The target is a bacterial addiction module toxin of the HicA family: MPKLPALTAKELVRVLKRTGFQEDRQKGSHLILIHPTTKRRAVVPVHAGRTLKLPLLRTIIEKDMGITVAEFLRLLKRH

The starting binder is a nanobody, numbered sequentially along its chain: QVKLEESGGGLVQAGGSLRLSCAASGSLNSSFIVGWFRQAPGKEREFVADILLSTGGTYYADSVKGRFTIYRDNYKNTVYLQMNSLKPEDTAVYYCNADNYRTNKDYWGQGTQVTVSS

Co-folded model of the target and the binder:
């Protein structure tokens, strides 16, 4: 099982933006991003300094970004 | 199309409890964020609580943390807001919102009045 690190919302948004997602809107405690080419949307809860719970992070990776955890981990390692 | 119907509002004394219900008459799939906003007279509408249907994760405004609980009944297609330890400053019209973040469409209920007397 690939190991997901603990990430804050800010760290995840940084990865999303590096892969082409752009901020679309905020709803309540959630930031919605859109990838303009794929038209995928991702939802990220915005709580300063707190890490995302792993089931939510996995859902964002697999369902919202549409990539595997292994692919996501490779993205995290790149500069 | 999703139609939302709120119920459960009313008049209650400070320290009391109410449970709001938001019944949906359409499909609420895992792309929805469902929650509650409130608006007091002369103020902007503010976030209260929501639930992300894909994970069941719940989120609260700081002003209601520890007093309010949002939860879902999958079988009734209904989201509830249990409001405990109510304060006069909780007085507002409470609106249910269902937001499909993947299609960028959202739906609002008509609102239900909550009045907390001191």
């Amino acid at each position: 099982m690939p190991k997901l690190p603990a990430l804050t919302a800010k760290e995840l948004v940084r990865v999303l933006k590096r892969t082409g997602f752009q901020e679309d809107r905020q709803k309540g405690s959630h930031l919605i991003l859109i990838h303009p080419t794929t038209k995928r949307r991702a939802v990220v809860p915005v709580h300063a300094g707190r890490t995302l719970k792993l089931p939510l992070l996995r859902t964002i990776i697999e369902k919202d970004m549409g990539i595997t955890v292994a692919e996501f981990l490779r993205l995290l390692k790149r500069h | 199309q999703v139609k939302l119907e709120e119920s459960g509002g009313g008049l209650v004394q400070a320290g009391g409890s109410l449970r709001l219900s938001c019944a949906a008459s359409g499909s609420l799939n895992s792309s929805f964020i469902v929650g509650w906003f409130r608006q007091a007279p002369g103020k902007e509408r503010e976030f209260v609580a929501d639930i992300l249907l894909s994970t069941g994760g719940t989120y609260y405004a700081d002003s209601v943390k520890g007093r309010f609980t949002i939860y879902r009944d999958n079988y009734k297609n209904t989201v509830y807001l249990q409001m405990n330890s109510l304060k006069p400053e909780d007085t507002a019209v409470y609106y249910c919102n269902a937001d499909n973040y993947r299609t960028n469409k959202d739906y609002w209920g008509q609102g239900t009045q909550v009045t907390v007397s001191s």

Nothing here has been measured; every structure and outcome is a computed prediction.

Does binding go down after the binder mutation Y101W? Yes, it is predicted to fall. Tyr101, in CDR3, lies against the target's Ile32, Arg41, Ala42, Val43 and Asp64, and hydrogen bonds to that aspartate. Tryptophan keeps these neighbours but loses the bond, which probably explains the cost.

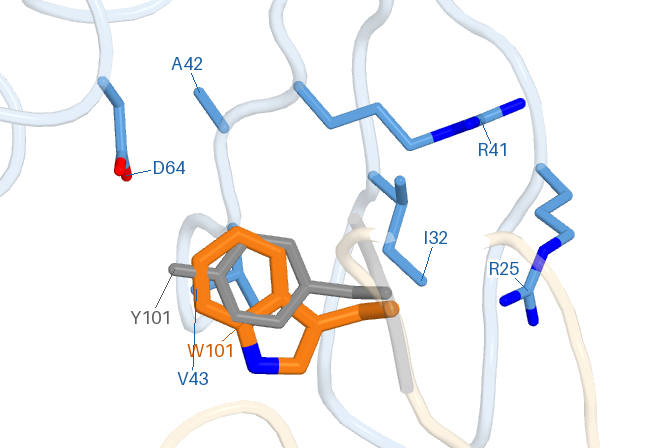
Y101W, with the old side chain in gray, the new one in orange, and target residues including Ile32, Val43 and Asp64 in blue. Here and below, any dashes link polar atoms that lie close in one sampled model; the discussion ignores those that don't recur across predictions.

Is Y101S a gain-of-affinity mutation? No, predicted affinity drops sharply, and the mutant has no reliable binding pose. Serine keeps a hydroxyl but is presumably too short to reach the target's Asp64 or cover the strand residues beneath the ring.

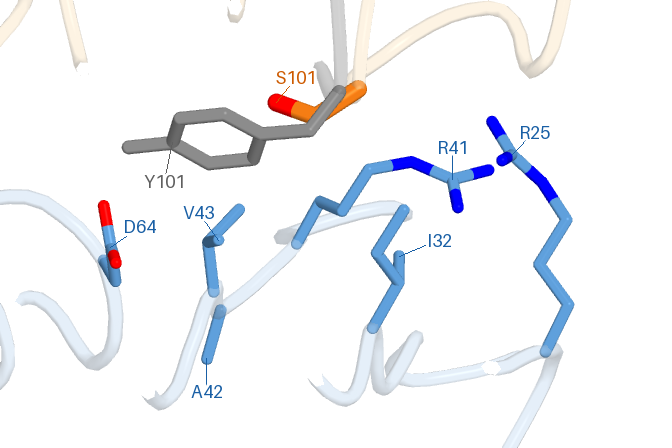
Y101S beside target residues Ile32, Arg41, Val43 and Asp64.

Is S54N bad news for binding? No, good news: predicted binding rises. In CDR2, Ser54 only grazes Thr59 on a target helix, while the longer asparagine rests against it. The binder's Leu52 also reaches target Leu56, although its Phe47 leaves target Ser29. A closer fit to the helix seems to help, and this mutant becomes the current lead.

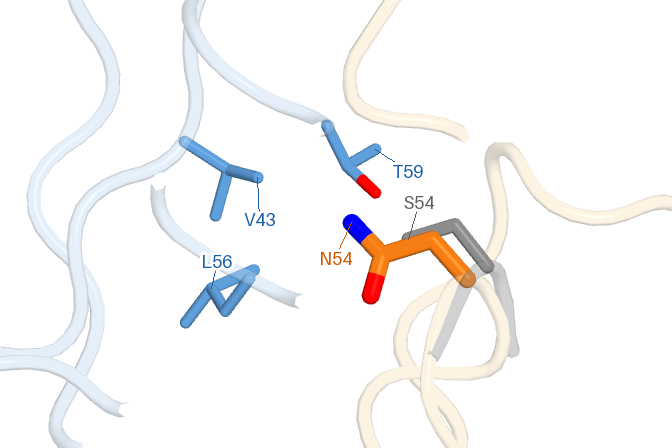
S54N with target residues Val43, Leu56 and Thr59.

What's the verdict on I33S, D99L and Y101L together? Very unfavourable, with much weaker predicted binding and no dependable pose. In the current lead, Ile33 of CDR1 touches target His30, and Asp99 of CDR3 forms salt bridges with target Arg25 and Lys27. The mutant gives up that hydrophobic side chain, that charge and the Tyr101 ring at once, so the blame cannot be divided.

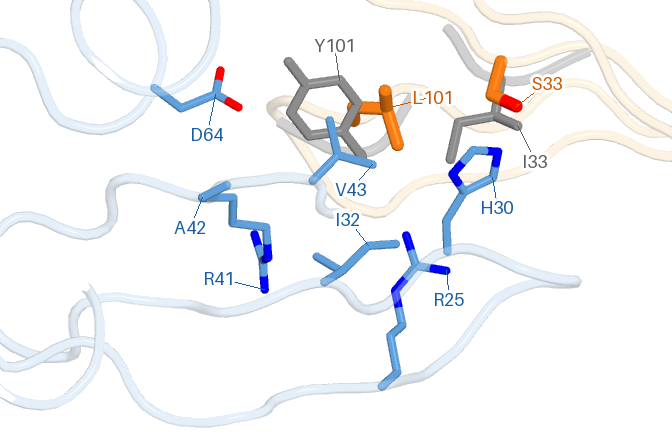
Y101L and I33S laid onto the current lead's pose, near target His30, Ile32, Val43 and Asp64.

Does Y101W improve binding now that the binder has Asn54? No, it makes predicted binding far worse. Tyrosine still bonds to target Asp64, whereas the tryptophan mutant cannot be placed with confidence. Losing that bond may matter, but the contacts don't explain why the penalty is larger here.

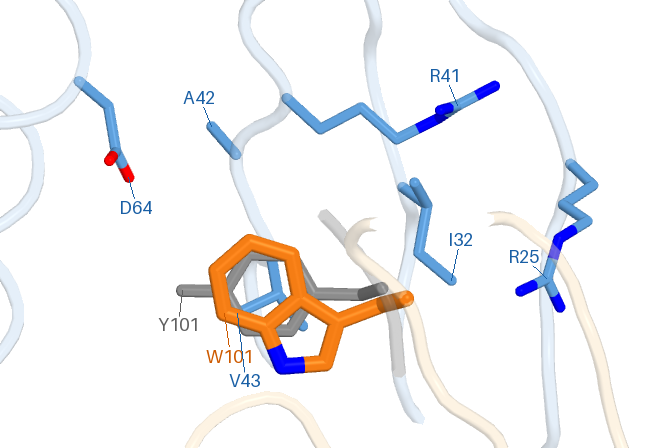
Y101W in the Asn54 binder, with target Ile32, Arg41, Val43 and Asp64.

Does binding fall after F32Y? No, it is predicted to stay about level. Neither ring at this CDR1 position keeps steady contact with the target, so the added hydroxyl probably has little to do. The binder's Asn104 settles against target Arg25, but the current lead stays.

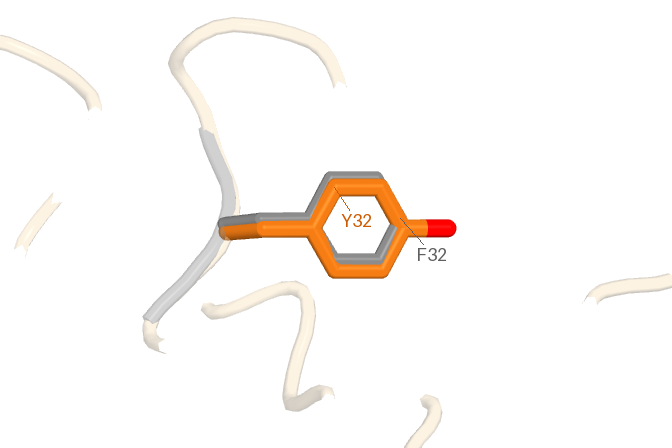
F32Y, with no target residue close enough to be drawn.

Do N54R, T55D and Y101W together bring a gain in affinity? Yes, predicted affinity improves, and all three are carried forward. Arg54 keeps the contact with target Thr59 and forms a salt bridge with target Asp64, while the binder's Arg102 loses its own. Asp55 touches target Leu56 but no longer Pro55, and Trp101 covers target Ile32, Arg41 and Val43. The binder also draws closer to target Ser29.

Perhaps Arg54's pairing with the aspartate makes the tyrosine hydroxyl dispensable, though this mutant cannot show which mutation deserves the credit.

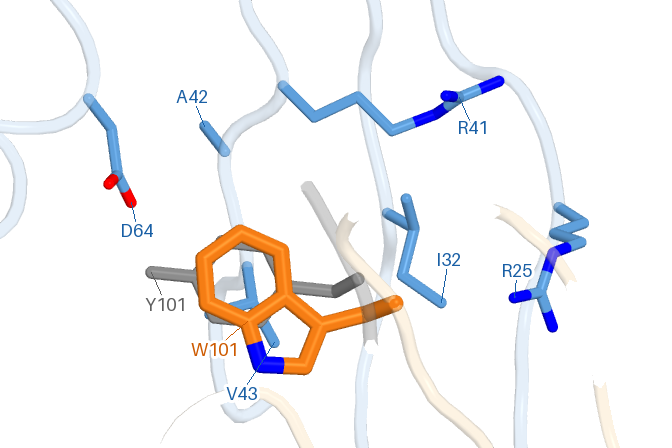
Y101W within the triple mutant, with target Ile32, Arg41, Val43 and Asp64.

Does N104Y spell trouble? Yes, predicted binding suffers badly. Asn104 in CDR3 hydrogen bonds to target Arg25, while tyrosine bonds to target Asp24 and Arg41 instead. The contacts alone don't explain so large a loss, though the ring may fit poorly beside the arginines.

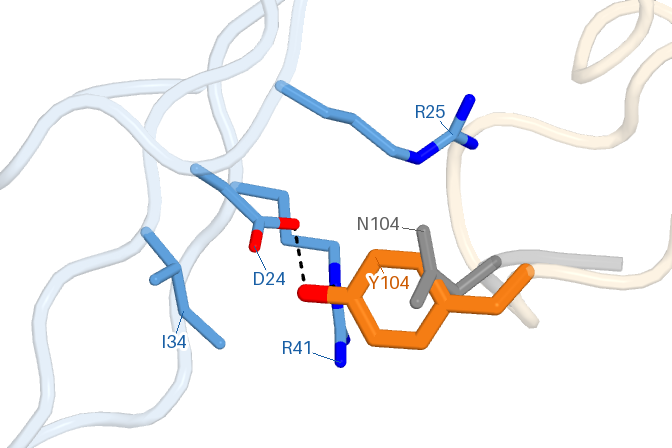
N104Y among target residues Asp24, Arg25, Ile34 and Arg41.

What's the verdict on N97S? Favourable: predicted binding improves, making this the current lead. At the base of CDR3, serine hydrogen bonds to target Lys27 just as asparagine does, and the framework's Trp108 now leans on that lysine too. The smaller side chain may let the lysine nestle in better, outweighing the contacts lost by the binder's Phe47 and Arg102.

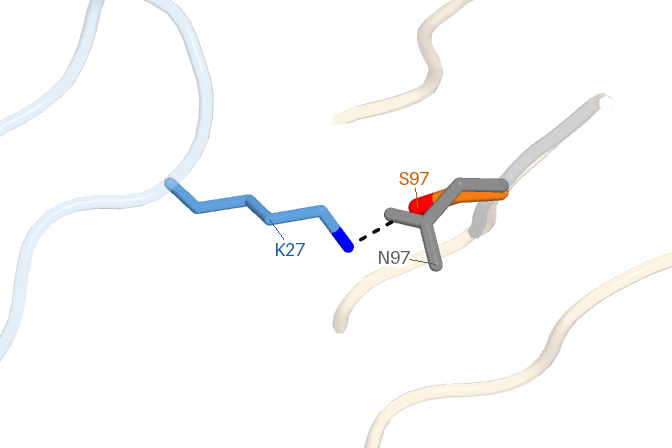
N97S beside target Lys27.

Does L52R improve binding? No, it makes modelled binding much worse. Leu52 in CDR2 sits among the target's His30, Val43 and Leu56. Arginine gains a hydrogen bond to His30 but leaves Val43, and the binder's Arg54 and Asp55 lose touch with target Leu56. A long, charged side chain seems ill suited to this largely hydrophobic patch.

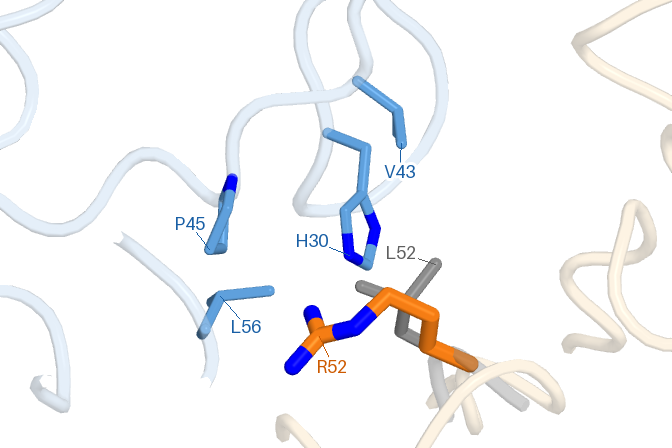
L52R with target residues His30, Val43, Pro45 and Leu56.

Does binding go down when W101Y restores the original tyrosine? Yes, it is predicted to weaken. Tyrosine keeps target Ile32 and Val43, loses Arg41 and Ala42, and does not recover its bond to Asp64. CDR2 also slips off target Leu56. The preference at position 101 has thus reversed, possibly because the binder's Arg54 now engages the aspartate, leaving ring size to matter more.

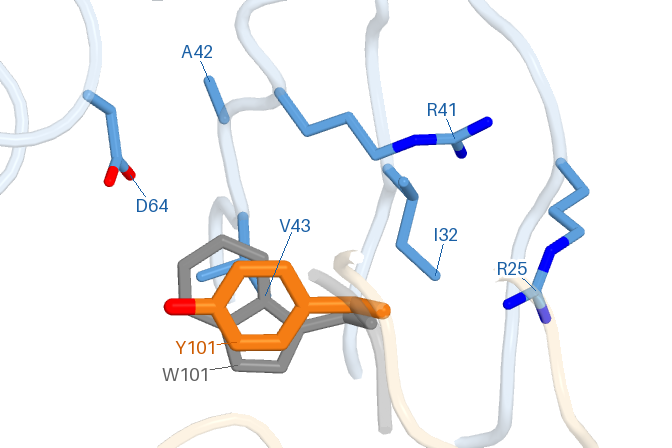
W101Y with target residues Ile32, Arg41, Ala42, Val43 and Asp64.

Is S97G a gain-of-affinity mutation? No, it reduces predicted affinity. Without serine's hydroxyl, the hydrogen bond to target Lys27 disappears, and CDR2 again loses target Leu56. Being small is apparently not enough here, since the side chain also serves as a polar partner for the lysine.

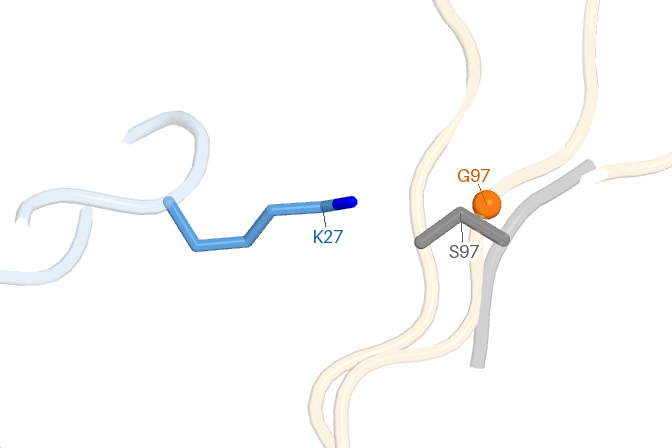
S97G beside target Lys27.

Are D99R, R102W and D106Y together bad news? Yes, predicted binding suffers severely, and no convincing pose emerges. In the current lead's CDR3, Asp99 pairs with target Arg25 and Lys27, Asp106 pairs with the same lysine, and Arg102 only brushes target Arg41. Removing both acids and facing this basic patch with an arginine is the likely problem, although the mutations are not separated.

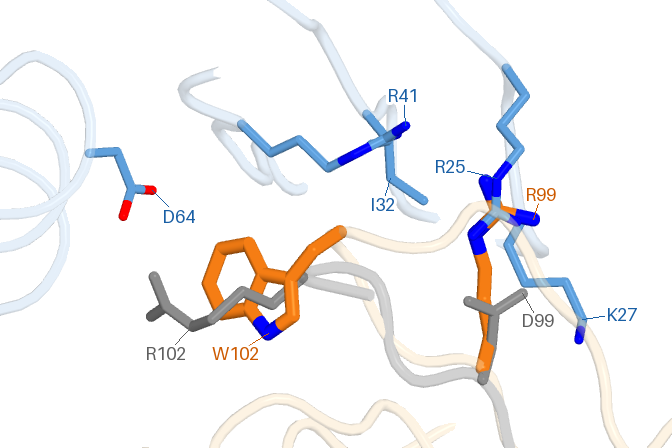
R102W and D99R laid onto the current lead's pose, near target Arg25, Lys27, Arg41 and Asp64.

What's the verdict on D106S alone? Unfavourable, with weaker predicted binding. Serine still hydrogen bonds to target Lys27, but the salt bridge is gone, which suggests that the negative charge itself is useful.

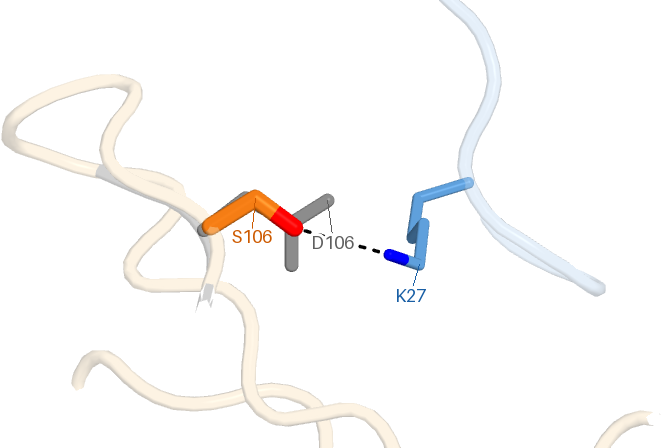
D106S beside target Lys27.

Do D50S, D99N and D106G together improve binding? No, predicted binding is far worse, and the pose is uncertain. Asp50 in CDR2 hydrogen bonds to the target's Ser29, including its backbone, and to His30. Serine may be too short for that job, and the other mutations remove the charges facing target Arg25 and Lys27. Any of these losses could contribute.

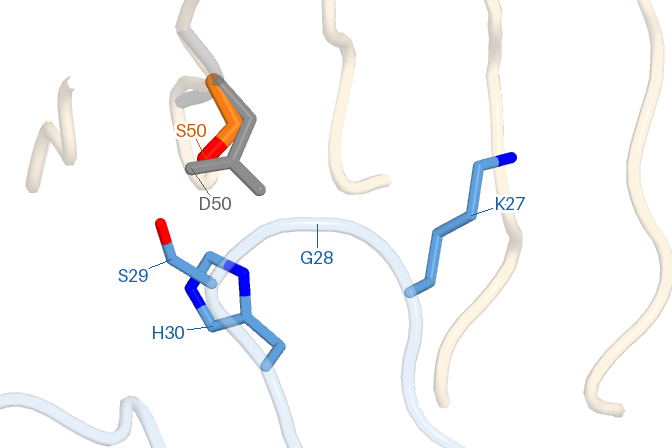
D50S laid onto the current lead's pose, near target Lys27, Gly28, Ser29 and His30.

Does binding drop after D50W? Yes, it is predicted to drop steeply, leaving no trustworthy pose. Tryptophan cannot reproduce the aspartate's hydrogen bonds to target Ser29 and His30, and its bulk probably crowds the target's loop.

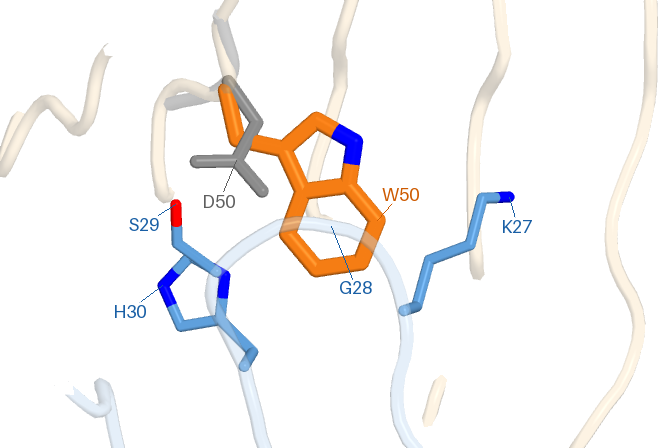
D50W laid onto the current lead's pose, near target Lys27, Gly28, Ser29 and His30.

The best design overall carries S54R, T55D, N97S and Y101W. Its interface is modelled with confidence, and it is predicted to bind far better than the start.

Its sequence is: QVKLEESGGGLVQAGGSLRLSCAASGSLNSSFIVGWFRQAPGKEREFVADILLRDGGTYYADSVKGRFTIYRDNYKNTVYLQMNSLKPEDTAVYYCSADNWRTNKDYWGQGTQVTVSS

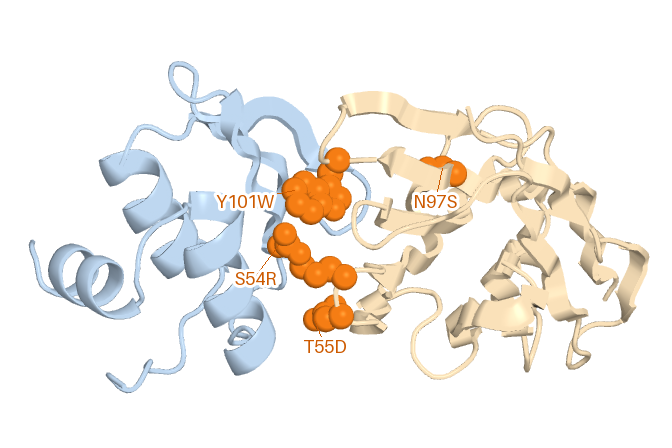
The whole final complex, with the target in pale blue, the binder in pale orange, and side chains that differ from the start as orange spheres.

Around the target's Arg25 and Lys27, the predictions favour acidic and compact polar side chains. The binder's Asp99 and Asp106 supply salt bridges, Ser97 and Asn104 add hydrogen bonds, and the rings of Phe37 and Trp108 lie against the lysine. At target Ser29 and His30, they favour keeping the binder's Asp50, with Ile33 and Tyr59 alongside.

Across target Ile32, Val43 and Leu56, they favour hydrophobic cover from the binder's Leu52 and an aromatic ring at 101. That ring is best chosen with its neighbours: tyrosine does better while it bonds to target Asp64, and tryptophan in the design where Arg54 pairs with that acid.

The changes to avoid are removing the binder's interface acids, adding bulky rings at 50 or 104, putting arginine at 52, cutting 97 back to glycine, and giving up the ring at 101.